The target is a CFEM domain-containing protein from Hypocreomycetidae.

Target sequence: MHLTAAIVAFCAIAVSAQDLGGLPECAKPCFIDNFPKSGCSNPNDYSCLCQSKNYIEAVTGCVVQKCQGTDLLDARQWAAEKCKAAGHPI

Starting nanobody (VHH), numbered sequentially along the chain: EVQLVESGGGLVQPGGSLRLSCVGSGRGFEKLVYGWYRQAPGQEPEFLARIFVDGGTLYADSVKGRFTISRDLAKSTVYLQMDYLKPEDTAVYYCNAIKLSAFTIAWGQGTQVTVSS

All structures and outcomes here are predictions drawn from computer models of the complex, not measurements.

## Candidate 1: L58→F

The mutation L58→F, in the binder's CDR2, ranks far worse than the starting design, which serves as the parent. The leucine rests against target Q68, whereas the phenylalanine variant cannot be placed reliably on the target. A rigid aromatic ring may be too bulky here.

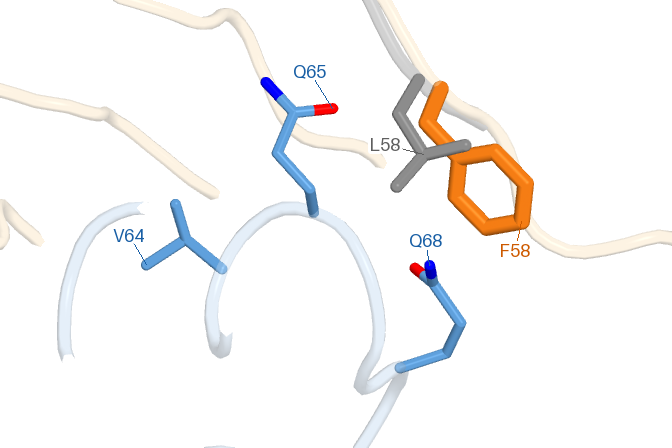
L58→F beside target V64, Q65 and Q68, with the old side chain in gray, the new one in orange and target residues in blue. Each close-up shows one of several predicted models, with close polar atoms joined by dashes; the text goes by what most predictions agree on, which may be fewer bonds.

## Candidate 2: L58→N

With L58→N, the binder is predicted to bind worse. Asparagine only grazes target Q68, and binder R50 loses its hydrogen bond to the backbone of target C67. Since asparagine is close to leucine in size but polar, the position seems to depend on nonpolar character as well as fit.

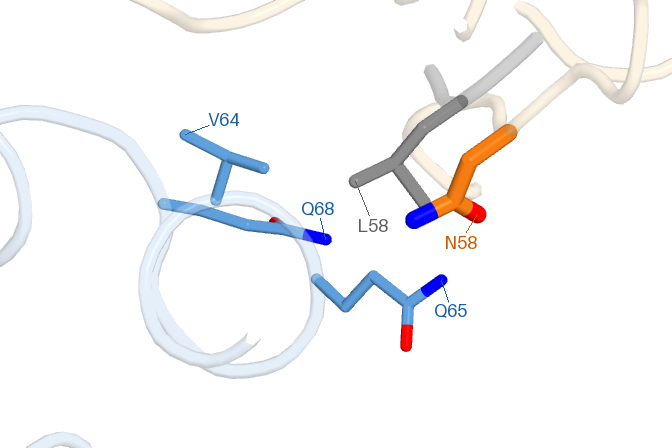
L58→N with target V64, Q65 and Q68.

## Candidate 3: K99→S

In CDR3, K99→S leaves the ranking about the same and is not kept. Both lysine and serine make only marginal contact with target T60. The backbone hydrogen bond from neighbouring binder L100 to T60 disappears, at no evident cost in this candidate.

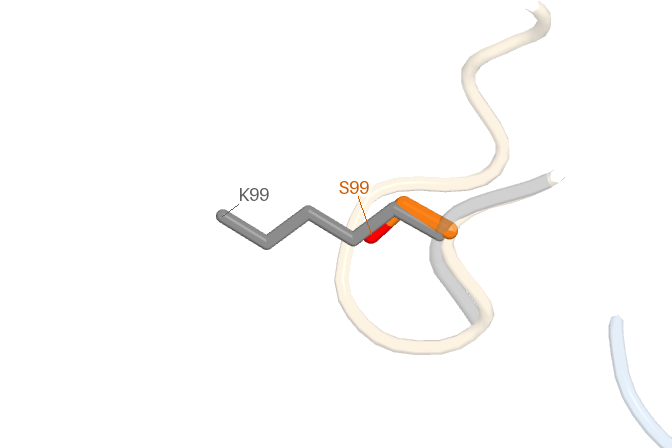
K99→S, with no target residue near enough to be drawn.

## Candidate 4: F52→D

The modelled interface deteriorates with F52→D in CDR2. The phenylalanine lies against target V64 and Q65, but aspartate finds no lasting contact, and binder L100 loses its backbone hydrogen bond to target T60. A short, charged side chain is probably a poor cover for the nonpolar valine.

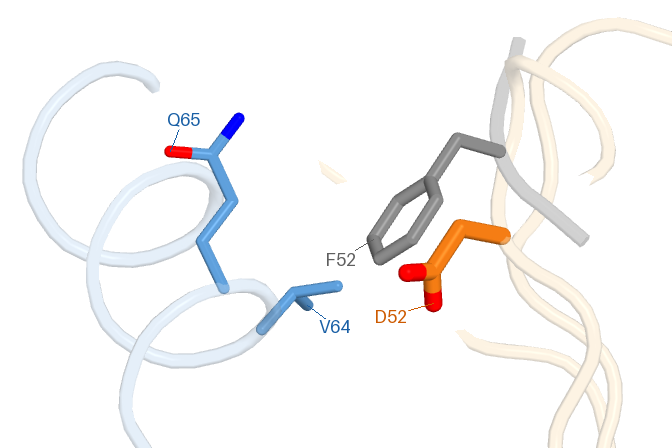
F52→D beside target V64 and Q65.

## Candidate 5: L100→W

The CDR3 mutation L100→W is predicted to bind far worse. In the parent, leucine fits against T60, G61 and V64 on a target helix, while its backbone hydrogen-bonds to T60. With tryptophan, no dependable binding arrangement emerges. Glycine leaves a shallow hollow on a helix surface, which may accommodate leucine more easily than a broad indole ring.

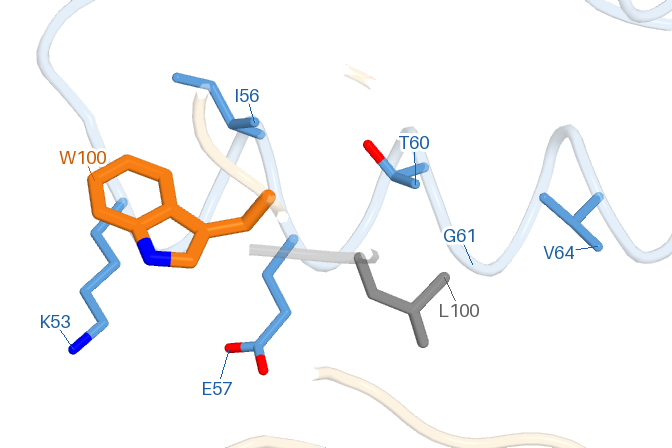
L100→W among target K53, I56, E57, T60, G61 and V64.

## Candidate 6: T104→S

The modelled interface improves with T104→S in CDR3, and this candidate becomes the parent. Threonine and serine both merely brush target R76, so the contacts do not explain the gain. Serine keeps the hydroxyl and drops a methyl group, which might let the loop settle more easily.

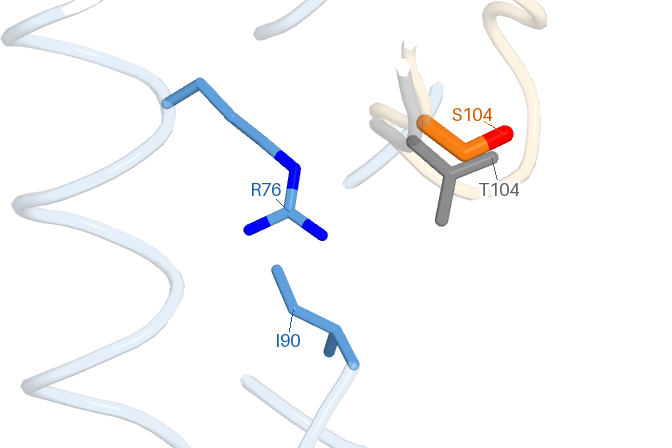
T104→S near target R76 and I90.

## Candidate 7: L100→Q

L100→Q ranks worse than the new parent. Glutamine preserves the backbone hydrogen bond to target T60 and the contacts with T60 and G61, but gives up V64. Elsewhere, binder Y37 gains a contact with target L73. The likely cost is the loss of leucine's hydrophobic contact with the valine, which a polar amide replaces poorly.

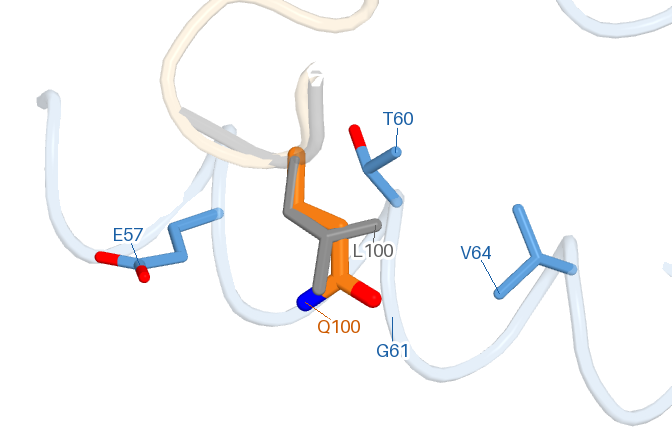
L100→Q with target E57, T60, G61 and V64.

## Candidate 8: L58→D

Predicted binding is far worse after L58→D. The parent's leucine meets target Q68, but the aspartate variant has no trustworthy placement from which to read contacts. An aromatic ring, an amide and an acid have each done worse here, suggesting a preference for a medium-sized aliphatic side chain.

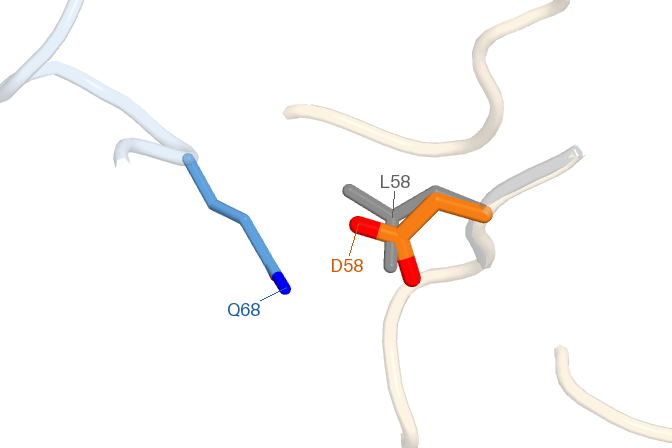
L58→D laid onto the parent's pose, beside target Q68.

## Candidate 9: F103→L

F103→L, in CDR3, makes the modelled interface deteriorate sharply. The phenylalanine nestles among target T60, V63, L72, A75, R76 and A79, and its backbone hydrogen-bonds to R76. With leucine, the binder's position becomes uncertain. Hydrophobicity alone appears insufficient, and filling this space between helices probably takes the ring's size and flat shape.

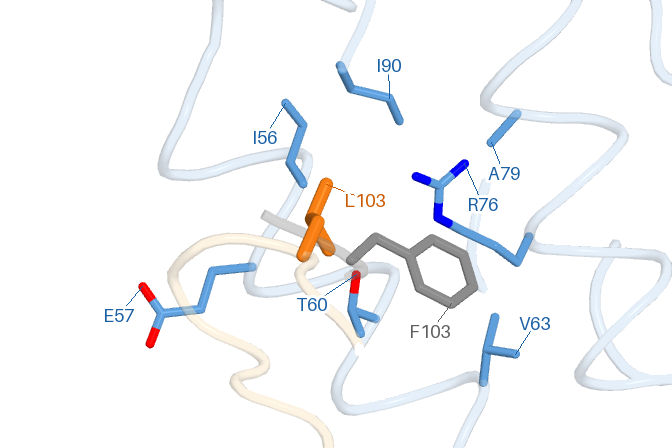
F103→L superimposed on the parent's pose, with target I56, E57, T60, V63, R76, A79 and I90.

## Candidate 10: F52→G

The candidate carrying F52→G ranks far worse. Glycine has no side chain to take over the ring's contacts with target V64 and Q65, and it makes no consistent contact of its own. This presumably leaves the patch uncovered and may also loosen CDR2.

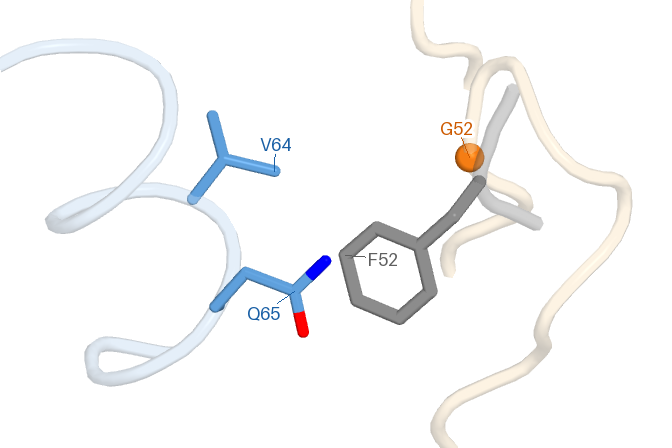
F52→G next to target V64 and Q65.

## Candidate 11: L100→A

With L100→A, the binder is expected to bind far worse. Leucine spans target T60, G61 and V64, whereas the alanine variant yields no convincing complex. A methyl group is probably too short to cover that surface. Together with tryptophan and glutamine, this points to a need for both moderate size and nonpolar character.

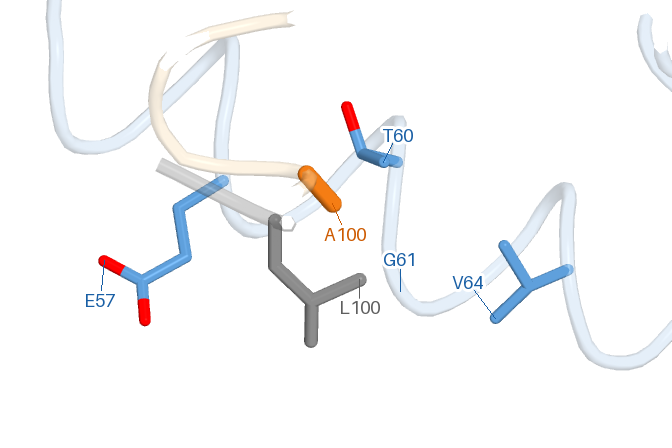
L100→A placed on the parent's pose, with target E57, T60, G61 and V64.

## Candidate 12: I98→V

Predicted binding is essentially unchanged by I98→V in CDR3, so the parent keeps isoleucine. Valine still reaches target V64, although binder Y37 no longer nestles against target G69. The two side chains are both branched and nonpolar, which may be why the shortening is tolerated.

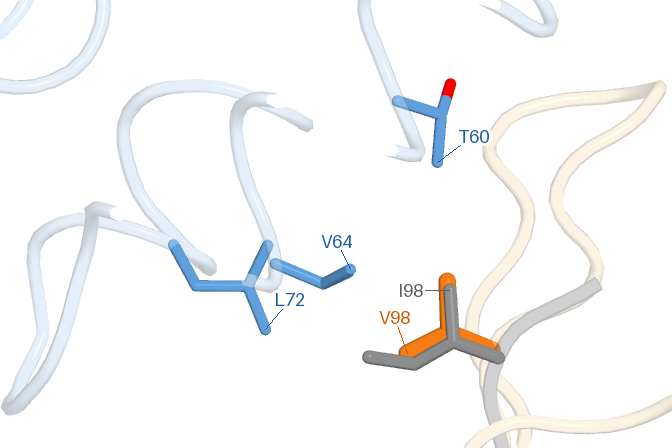
I98→V with target T60, V64 and L72.

## Candidate 13: V33→I

In CDR1, V33→I causes a large deterioration of the modelled interface. Either residue only skims target V64, and the losses appear elsewhere. Binder R50 gives up its hydrogen bond to the backbone of target C67, and binder L100 loses contact with target G61 and V64. The added carbon may displace neighbouring loops, a reminder that a conservative mutation can act beyond its own contacts.

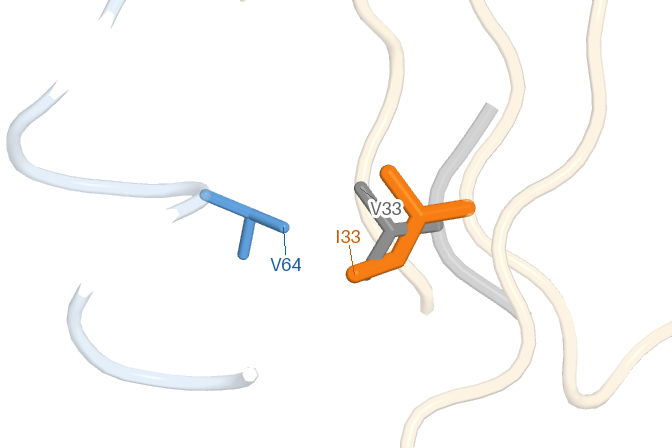
V33→I beside target V64.

## Candidate 14: K99→S

K99→S, now made in the parent carrying S104, ranks far worse. The lysine has little contact with target T60, yet without it the binder cannot be positioned with confidence, so direct contacts offer no explanation. The same mutation is neutral alongside binder T104, which suggests that these CDR3 positions jointly influence the loop's shape.

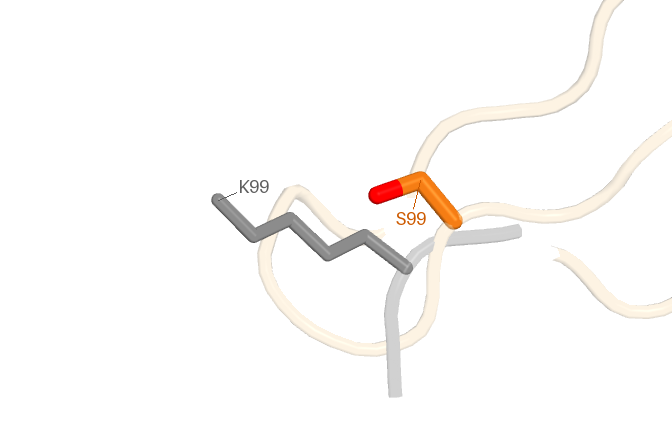
K99→S, with no target residue within drawing range.

## Candidate 15: L100→W

On the S104 parent, L100→W is again predicted to bind far worse. Leucine's fit against target T60, G61 and V64 gives way to a complex too uncertain to interpret. Seeing this with either residue at binder position 104 supports the inference that tryptophan is too large for the site.

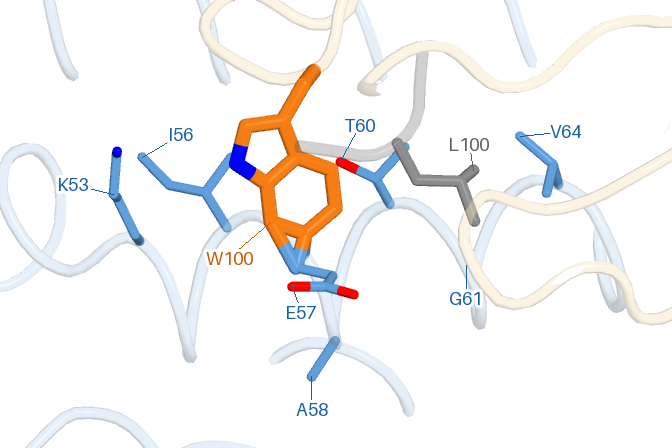
L100→W among target K53, I56, E57, A58, T60, G61 and V64.

## Candidate 16: F52→L

F52→L ranks better and is carried forward. Leucine retains the contacts with target V64 and Q65. Binder L58 gains a contact with Q65, while binder Y37 loses its close fit against target G69 but keeps its hydrogen bond. Given the aspartate and glycine results, position 52 appears to need a substantial nonpolar side chain, though not a ring. The smaller leucine may let CDR2 sit more snugly on the helix.

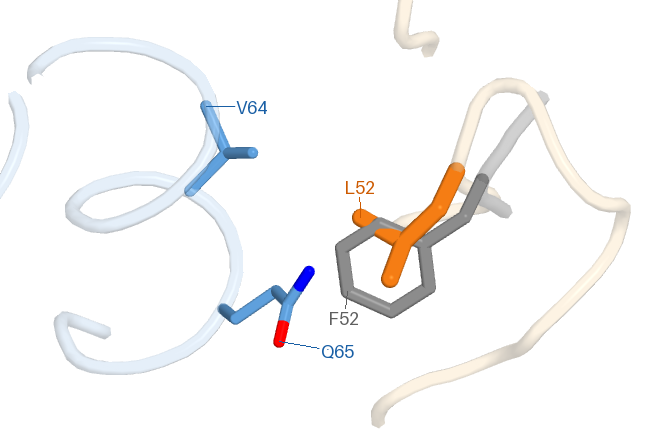
F52→L with target V64 and Q65.

## The resulting design

The best design carries F52→L + T104→S. It ranks far better than the start, and its interface is predicted with moderate confidence.

Final sequence: EVQLVESGGGLVQPGGSLRLSCVGSGRGFEKLVYGWYRQAPGQEPEFLARILVDGGTLYADSVKGRFTISRDLAKSTVYLQMDYLKPEDTAVYYCNAIKLSAFSIAWGQGTQVTVSS

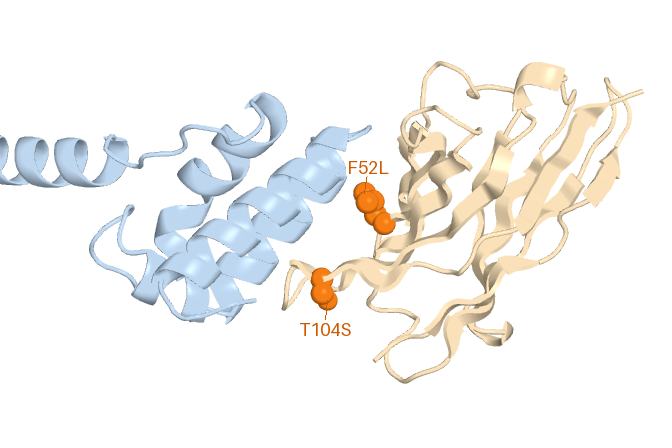
The whole final complex, with the target in pale blue, the binder in pale orange and the side chains changed by F52→L + T104→S as orange spheres.

## What this target wants

The predictions favor a binder that covers the target's helical surface with closely fitted nonpolar side chains. Binder F103 supplies an aromatic ring among target T60, V63, L72, A75, R76 and A79. Target V64 is a second focus, surrounded by binder V33, R50, L52, I98 and L100, with L58 nearby on target Q65. Leucine is the preferred residue among those tried at binder positions 52, 58 and 100, while position 98 accepts isoleucine or valine. Serine is favored over threonine at 104, with lysine retained at 99.

Around this core, binder R50 hydrogen-bonds to the backbone of target V64 and C67, and binder Y37 to that of target G69. Binder F47, I105 and W107 lie against target Q68, R76 and L73, respectively. No candidate mutates these positions, so the case for keeping them rests on modelled contacts alone.

The predictions argue against polar or charged replacements at binder positions 52, 58 and 100, against very small residues at 52 and 100, and against trading the ring at 103 for leucine. They also disfavor added bulk at 33, 58 and 100, even when that bulk is hydrophobic.